User: The target is a DinB family protein from Nocardioides.

Target sequence: MDETAGARIDSRLGSRVDPLVDPEREAMAPDPTRDLLLAWLGSKRRHVRTQVAEMTPHDRRAARLPSGWTPLGLVQHLTRDVETYWFAHALAGEDVDLPVGHAGWEVAEDADDVALLAAYDHACVHSDEVVRTLDLDDPPARPTGVPYASVHEVLLHVLVETATHAGHLDAVRELADGHQRLVLDAPDEG

Starting binder: MTRMERMDDAFIAFLRANPELLNRAASPETYLEILELFKEETGFDPMGDPQFSPQSYDAALREVRR

This is the structural model for those sequences.
Amino acid sequence: MDETAGARIDSRLGSRVDPLVDPEREAMAPDPTRDLLLAWLGSKRRHVRTQVAEMTPHDRRAARLPSGWTPLGLVQHLTRDVETYWFAHALAGEDVDLPVGHAGWEVAEDADDVALLAAYDHACVHSDEVVRTLDLDDPPARPTGVPYASVHEVLLHVLVETATHAGHLDAVRELADGHQRLVLDAPDEG
Amino acid sequence: MTRMERMDDAFIAFLRANPELLNRAASPETYLEILELFKEETGFDPMGDPQFSPQSYDAALREVRR
């Protein structure tokens, strides 16, 4: 095996070879933990997406808590400050435009709700594409001001933040129209 | 001016006034320590603000380092 591969690295059996030199091995490496984390994140993304999509355009733009955020601002924040920031920018090292300060929460007065929701969907698809090329133990490609050591830690952080904001959104929606959401949930099945 | 806008401005000013904090090794622990010092100095509490995030913290670092 090692002699036919012409490699100074001869341990496909029982020891680790650098996977960066074998794209087929990288592409075919299943990871049930990564898949489960993506499924739960998918569930919380759909939770947010569905709640906002079911609100009226007026309610999507209303700030009902003293902190002043709006449901549509939350979607934009999750798109730019969470999905794009952690996956495209940090994990993949892509050059992206990122908000300054809290600007990710600030939705333009004439913003198109359908376009903002679609932008969230597109960012989530890209995030999953990024993660599926990585191992949970891989470090992020780009250092950030709050560095996590691995893809695994970033996924946990994004899941927790998305779920926390889903809970914030549930309370705001109840204030807006009385709708109540069942807390028990399930992973998003791909 | 919103509370978040005031906090963003105050945080950038705080970092500029305390440049030694930027020499600390980056970690989640350092992040929380810097936010606690900011809270003690100014009364703003980013750890209790749902709109404050690791991206907004990192944006302040980028602004100060320009």
């Amino acid at each position: 095996m090692d002699e036919t591969a012409g490699a100074r690295i001869d341990s496909r059996l029982g020891s680790r070879v650098d996977p960066l030199v074998d794209p087929e091995r990288e592409a075919m490496a299943p990871d049930p933990t990564r898949d489960l984390l993506l499924a739960w994140l998918g569930s919380k993304r759909r939770h947010v997406r569905t709640q906002v999509a079911e609100m009226t355009p007026h309610d999507r733009r209303a700030a009902r808590l003293p902190s002043g955020w709006t449901p549509l601002g939350l979607v934009q924040h999750l798109t730019r400050d969470v999905e794009t920031y952690w996956f495209a920018h940090a994990l993949a090292g892509e050059d992206v435009d990122l908000p300054v300060g809290h600007a990710g929460w600030e939705v333009a007065e004439d913003a198109d709700d359908v376009a903002l929701l679609a932008a969230y969907d597109h960012a989530c698809v890209h995030s999953d594409e990024v993660v599926r090329t990585l191992d949970l133990d891989d470090p992020p490609a780009r250092p950030t001001g709050v560095p996590y050591a691995s893809v695994h830690e970033v996924l946990l952080h994004v899941l927790v933040e998305t779920a926390t904001h889903a809970g914030h959104l549930d309370a705001v929606r109840e204030l807006a129209d009385g709708h109540q959401r069942l807390v028990l949930d399930a992973p998003d099945e791909g | 001016m919103t509370r978040m806008e005031r906090m963003d401005d105050a945080f950038i000013a705080f970092l500029r006034a305390n440049p030694e904090l930027l020499n600390r090794a980056a970690s989640p622990e350092t992040y929380l320590e810097i936010l606690e010092l900011f809270k003690e100095e100014t009364g703003f509490d980013p750890m209790g603000d749902p709109q404050f995030s690791p991206q907004s913290y990192d944006a302040a670092l980028r602004e100060v380092r320009r």

All structures and outcomes here come from computed predictions, not measurements.

The binder's Ala26 rests on target Pro147, and its Arg62 grazes target Leu98 and Pro99. I only have budget for predicted improvements. Do glutamine in place of Ala26 and glutamate in place of Arg62 qualify?

Reply: They don't; predicted binding goes down. The variant has no reliable placement on the target, so contacts cannot explain the loss.

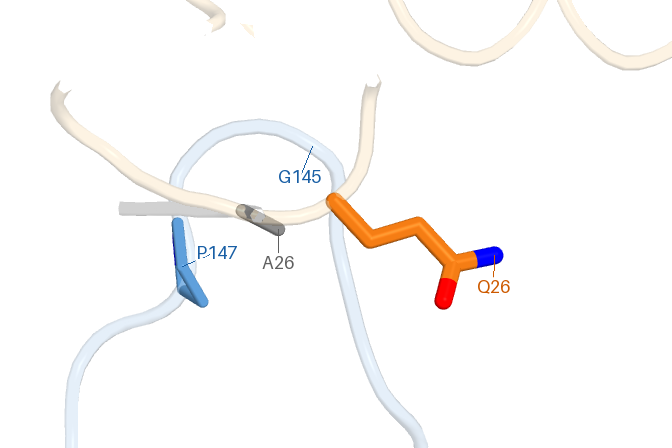
Glutamine in place of Ala26 near target Gly145 and Pro147, with the old side chain gray, the new orange and target residues blue. Dashes in these pictures mark polar contacts in a single prediction; the description keeps to bonds found in a majority of the models.

User: Binder Glu5 lies against target His102, and binder Ala59 skims the target's Pro99 to Gly101. Which direction does modelled binding move with leucine in place of each?

Reply: Sharply downward, with no dependable pose. Leucine may be too bulky at 59, but neither edit is isolated.

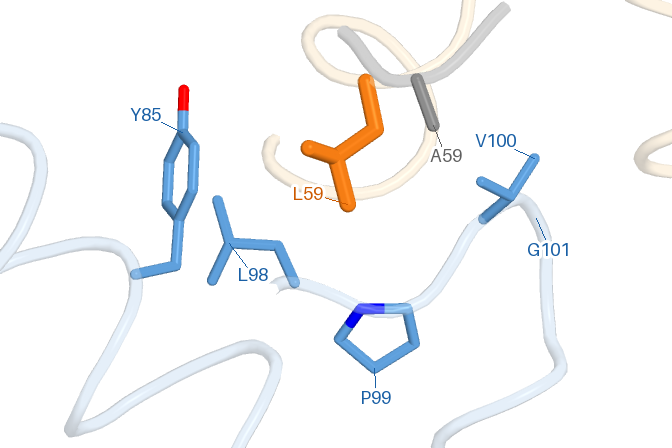
Leucine in place of Ala59, near target Tyr85 and Leu98 to Gly101.

User: In binder helix 3, Pro54 contacts target Trp86 and Val146, while Gln55 touches target Tyr85 and hydrogen-bonds to target Asp81 and Pro99's backbone. With leucine in place of Pro54 and tryptophan in place of Gln55, would you expect a stronger or weaker binder?

Reply: Much weaker, as predicted, and its position is uncertain. The larger side chains may crowd this patch.

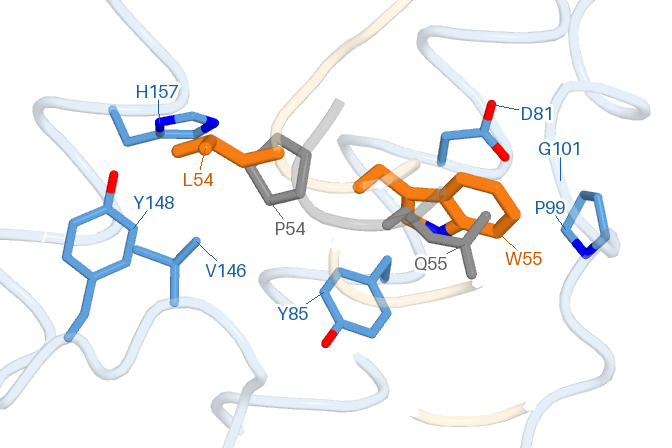
Leucine and tryptophan in place of Pro54 and Gln55, near target Asp81, Tyr85 and Val146.

User: Binder Met4 and Glu5 touch target His102. The binder's loop residue Gln51 meets target Trp69 and Trp105 and hydrogen-bonds to target Ser67's backbone. Up, down, or flat: predicted binding with leucine in place of Met4 and Gln51, and lysine in place of Glu5?

Reply: Up, so this becomes the working design. Leu4 still touches His102, while Lys5 has no steady partner. Leu51 gives up the Ser67 bond but keeps both tryptophans and a backbone hydrogen bond to Trp105. Leucine plausibly suits those nonpolar rings, though the edits share the credit.

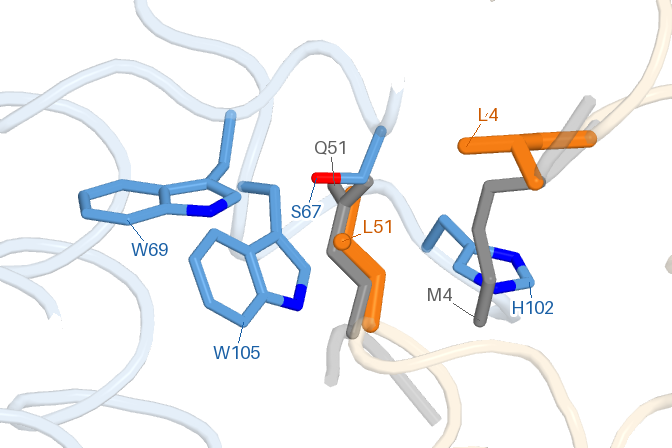
Leucine in place of Met4 and Gln51, near target Trp69, His102 and Trp105.

User: Take those leucines, on target His102 and the tryptophans. Are valine in place of Leu4 and alanine in place of Leu51 a predicted improvement or a liability?

Reply: A large liability, leaving no trustworthy pose. Shorter side chains may fail to reach the rings.

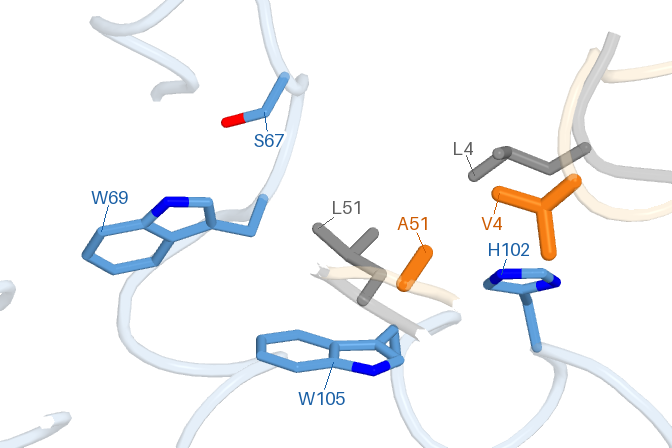
Valine and alanine in place of Leu4 and Leu51, overlaid on the earlier pose near target Trp69, His102 and Trp105.

User: Binder Pro54 sits on target Trp86 and Val146. Binder Ser27 and Leu61 brush target Gly145, and Ser27 also target Pro147. Quick check on threonine in place of Ser27, with asparagine in place of Pro54 and Leu61: gain, loss, or wash?

Reply: A large predicted loss. Asn54 keeps proline's partners, adds target His157 and hydrogen-bonds to target Tyr148, but Asn61 makes no steady contact and binder Tyr57 leaves Val146. This largely nonpolar patch may disfavor a buried amide.

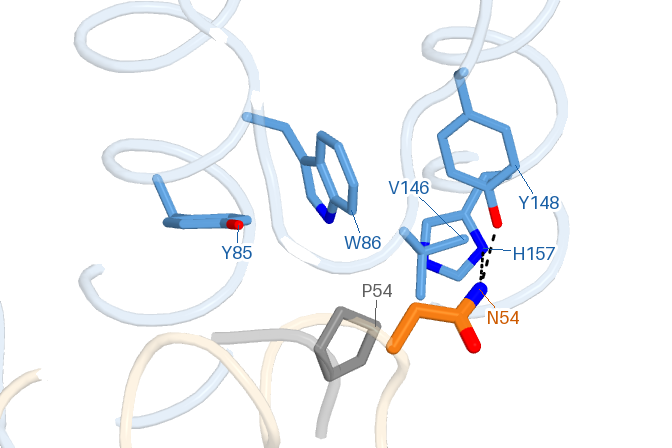
Asparagine in place of Pro54, near target Trp86, Val146 and Tyr148.

User: Binder Leu4 touches target His102, Gln55 bonds to target Asp81 and Pro99, and Arg62 leans on target Leu98. Do isoleucine in place of Leu4, methionine in place of Gln55 and glutamate in place of Arg62 qualify for my budget?

Reply: They don't; predicted binding falls steeply. Ile4 keeps His102, Met55 fits against its neighbors without hydrogen bonds, Glu62 disengages, and binder Tyr57 loses target Val146. The missing polar bonds may contribute.

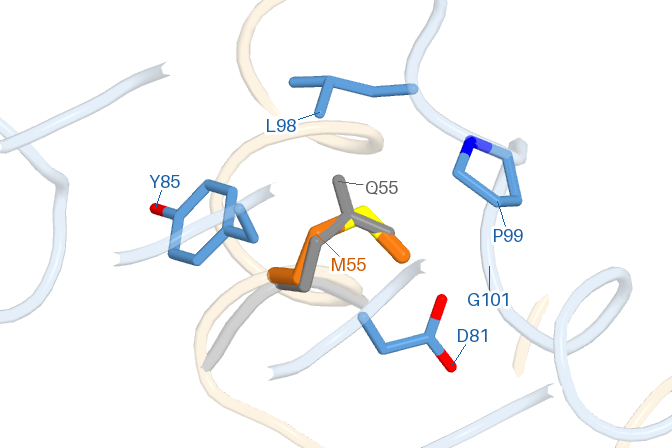
Methionine in place of Gln55, near target Asp81, Tyr85 and Pro99.

User: Binder Asp49 hydrogen-bonds to target His102. Binder Asp58 touches target Thr144 and bonds to target Tyr85 and Gly145's backbone. Which way does predicted binding move with tryptophan in place of Asp49 and asparagine in place of Asp58?

Reply: Downward. Asn58 keeps both bonds, but Trp49 only grazes target Ser67. The binder shifts, its N-terminal end meeting target Pro66 to Gly68, while its Asp8 and Leu51 lose bonds to target His102's backbone and Trp105, respectively. Losing Asp49's bond may matter.

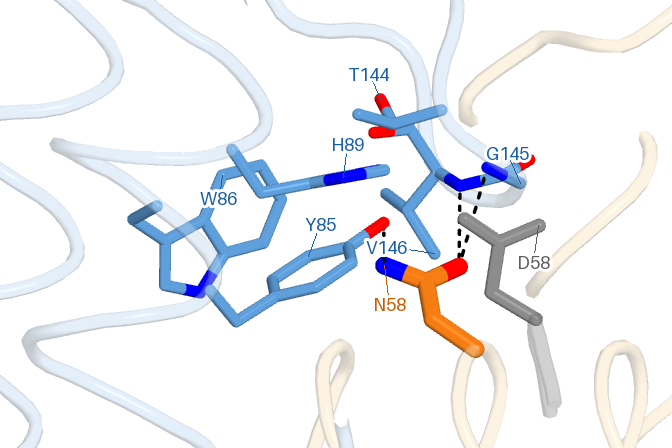
Asparagine in place of Asp58, near target Tyr85, Gly145 and Val146.

User: Binder Leu4 rests on target His102, and Ala26 on target Pro147. With phenylalanine in place of Leu4 and proline in place of Ala26, is the modelled binder stronger or weaker?

Reply: Weaker. Both keep their partners, and Phe4 adds target Trp69 and Trp105, yet binder Asp8 and Leu51 lose those same bonds. The contacts don't clearly explain the drop.

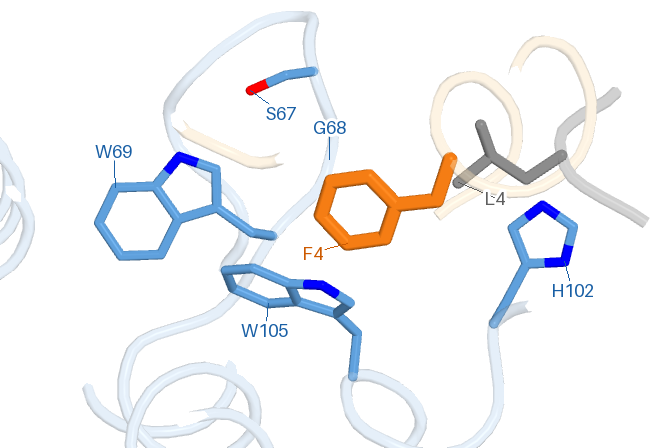
Phenylalanine in place of Leu4, near target Trp69, His102 and Trp105.

User: Binder Leu51 meets target Trp69 and Trp105, Phe52 brushes target His102, and Gln55 bonds to target Asp81 and Pro99. Up, down, or flat with alanine in place of Leu51, leucine in place of Phe52 and lysine in place of Gln55?

Reply: Predicted binding is far down, with no settled placement. Alanine at 51 is again a suspect, though never tested alone.

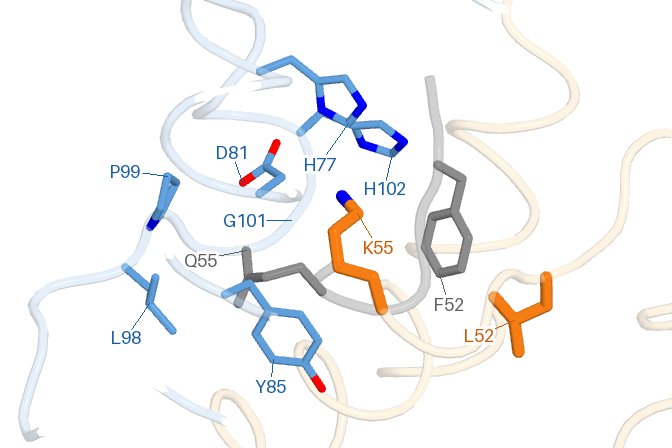
Leucine and lysine in place of Phe52 and Gln55, near target Asp81, Tyr85 and His102.

User: Binder Gln55 has those same bonds, Leu61 skims target Gly145, and Arg62 touches target Leu98. Are glutamate in place of Gln55, phenylalanine in place of Leu61 and lysine in place of Arg62 an improvement or a liability?

Reply: A severe predicted liability. The pose is too uncertain to show which edit is responsible.

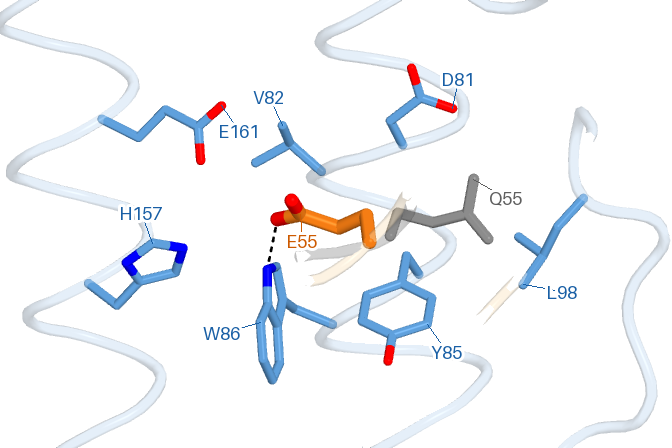
Glutamate in place of Gln55, near target Asp81, Trp86 and Leu98.

User: Quick check on glutamate in place of Gln55 alone, replacing the amide bonded to target Asp81 and Pro99: gain, loss, or wash?

Reply: A predicted gain, and the new working design. The pose shifts: Glu55 lies against target Asp81, Val82 and Tyr85 and hydrogen-bonds to target Trp86 and His157. Those ring donors suit a carboxylate, perhaps outweighing repulsion from nearby target Glu161. The binder's N-terminal end gains target Ser67 and Gly68, while its Asp8 and Leu51 again lose bonds, which thus seem dispensable. The previous loss points to Phe61, Lys62 or both.

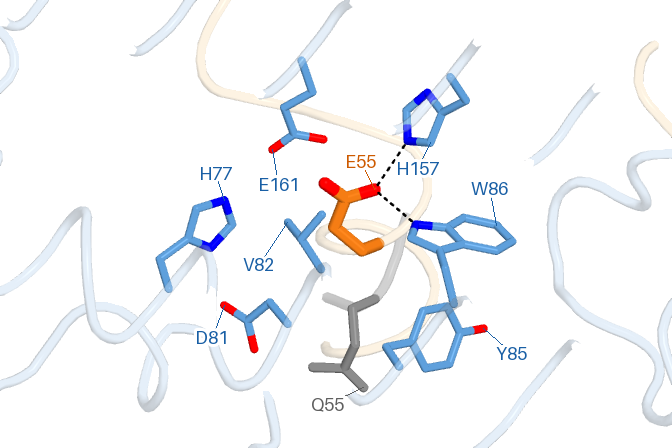
Glutamate in place of Gln55, near target Trp86, His157 and Glu161.

User: Binder Leu51 now touches target Trp69; Pro54, target Trp86, Val146 and His157; and Tyr57, target Gly145. Do tyrosine in place of Leu51, isoleucine in place of Pro54 and histidine in place of Tyr57 earn my budget?

Reply: They don't; predicted binding drops heavily, and no convincing pose emerges. Extra bulk at 51 or 54 may spoil the fit.

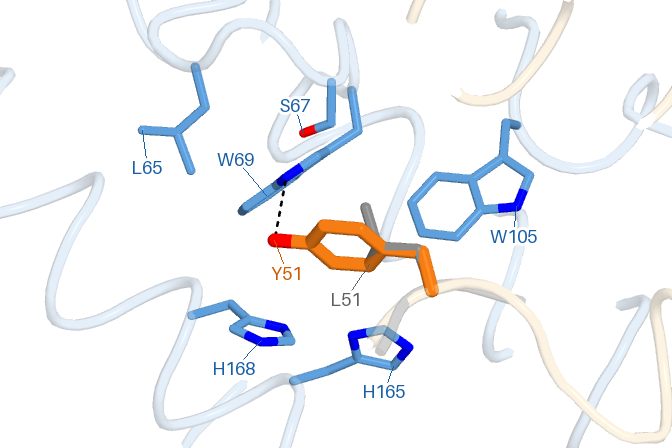
Tyrosine in place of Leu51, near target Trp69, Trp105 and His168.

User: Binder Asp8 hydrogen-bonds to target His102, Ile12 grazes target Gly101, and Glu63 touches target Val100. Where does predicted binding go with tyrosine in place of Asp8, asparagine in place of Ile12 and glutamine in place of Glu63?

Reply: It stays about flat, so the working design stands. Tyr8 lies on Gly101 and His102, Asn12 has no steady partner, Gln63 adds Gly101, and binder Leu51 regains target Trp105. Added packing may offset the lost hydrogen bond.

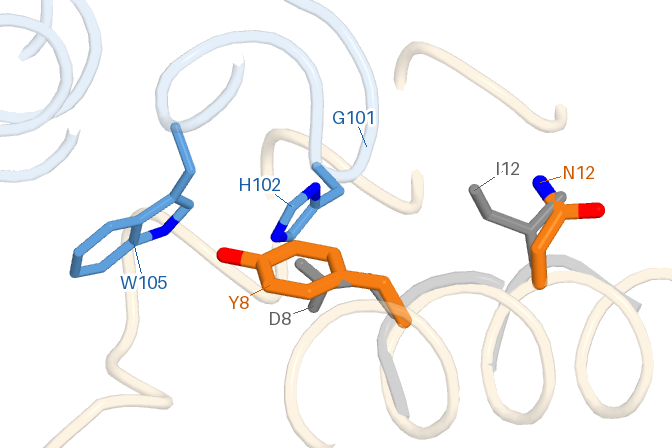
Tyrosine and asparagine in place of Asp8 and Ile12, near target Gly101 and His102.

User: Pro28, in binder helix 2, touches target Pro147, while the binder's loop residue Pro46 has no steady contact. With lysine in place of Pro28 and alanine in place of Pro46, is predicted binding stronger or weaker?

Reply: Stronger, and both edits join the working design. Lys28 lies against target Tyr148 and forms a salt bridge with target Glu153. Ala46 stays clear, and binder Leu51 regains target Trp105. The charge pair is a plausible reason, but Ala46 could help by reshaping the loop.

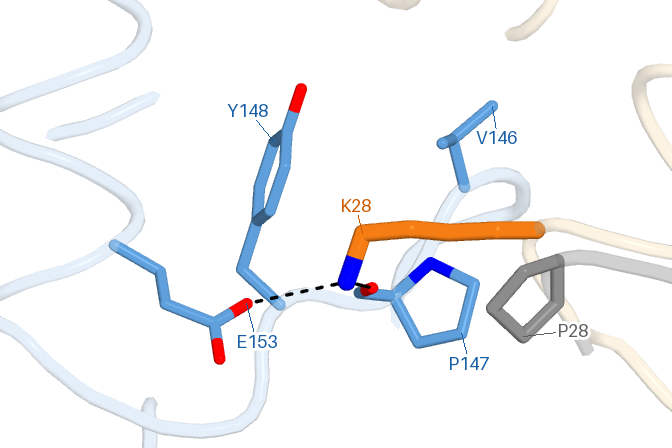
Lysine in place of Pro28, near target Tyr148 and Glu153.

User: Binder Leu4 touches target Ser67, His102 and Trp105; Glu55 bonds to target Trp86 and His157; and Ala59 nestles against target Val100 and Gly101. Up, down, or flat with arginine in place of Leu4, methionine in place of Glu55 and leucine in place of Ala59?

Reply: Far down in the prediction, without a reliable pose. Methionine cannot replace glutamate's hydrogen bonds, and leucine may crowd the target loop, though any of the three could be responsible.

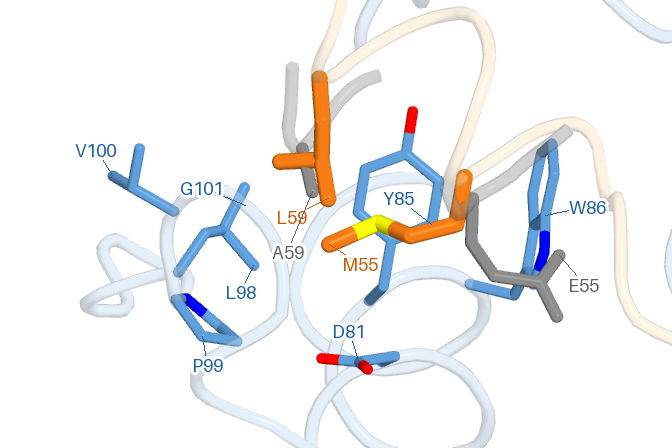
Methionine and leucine in place of Glu55 and Ala59, near target Trp86, Val100 and Gly101.

User: Which design is best overall?

Reply: The working design, predicted to bind far better than the start. It carries Leu4, Lys5, Lys28, Ala46, Leu51 and Glu55: MTRLKRMDDAFIAFLRANPELLNRAASKETYLEILELFKEETGFDAMGDPLFSPESYDAALREVRR

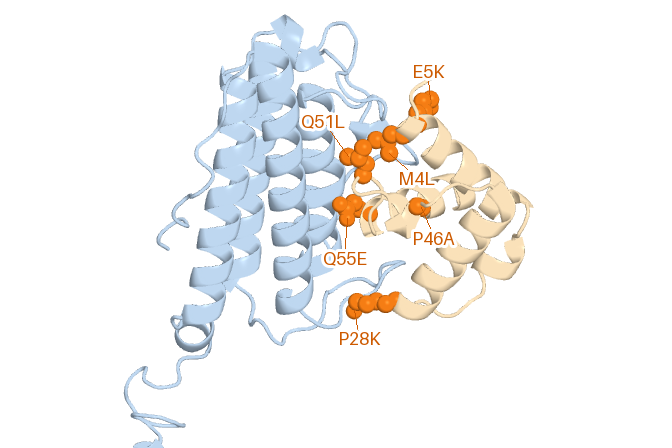
The final complex, with the target pale blue, the binder pale orange and changed side chains as orange spheres.

User: What does this target want from a binder?

Reply: The predictions favor an interface centered on binder helix 3: proline at 54 against target Trp86 and Val146, glutamate at 55 bonding to target Trp86 and His157, and aspartate at 58 bonding to target Tyr85 and Gly145. A small alanine at 59 and arginine at 62 line the target's Leu98 to Gly101 loop.

Around that, they favor leucines at binder positions 4 and 51 against target His102, Trp69 and Trp105, and lysines at 5 and 28, which end up paired with target Glu106 and Glu153.

They disfavor variants with shorter side chains at 4 and 51, extra bulk at 59, replacements for Pro54 or Arg62, or methionine, tryptophan or lysine at 55. Only glutamate at 55 is tested alone, so the other preferences are inferences from combined edits and modelled contacts.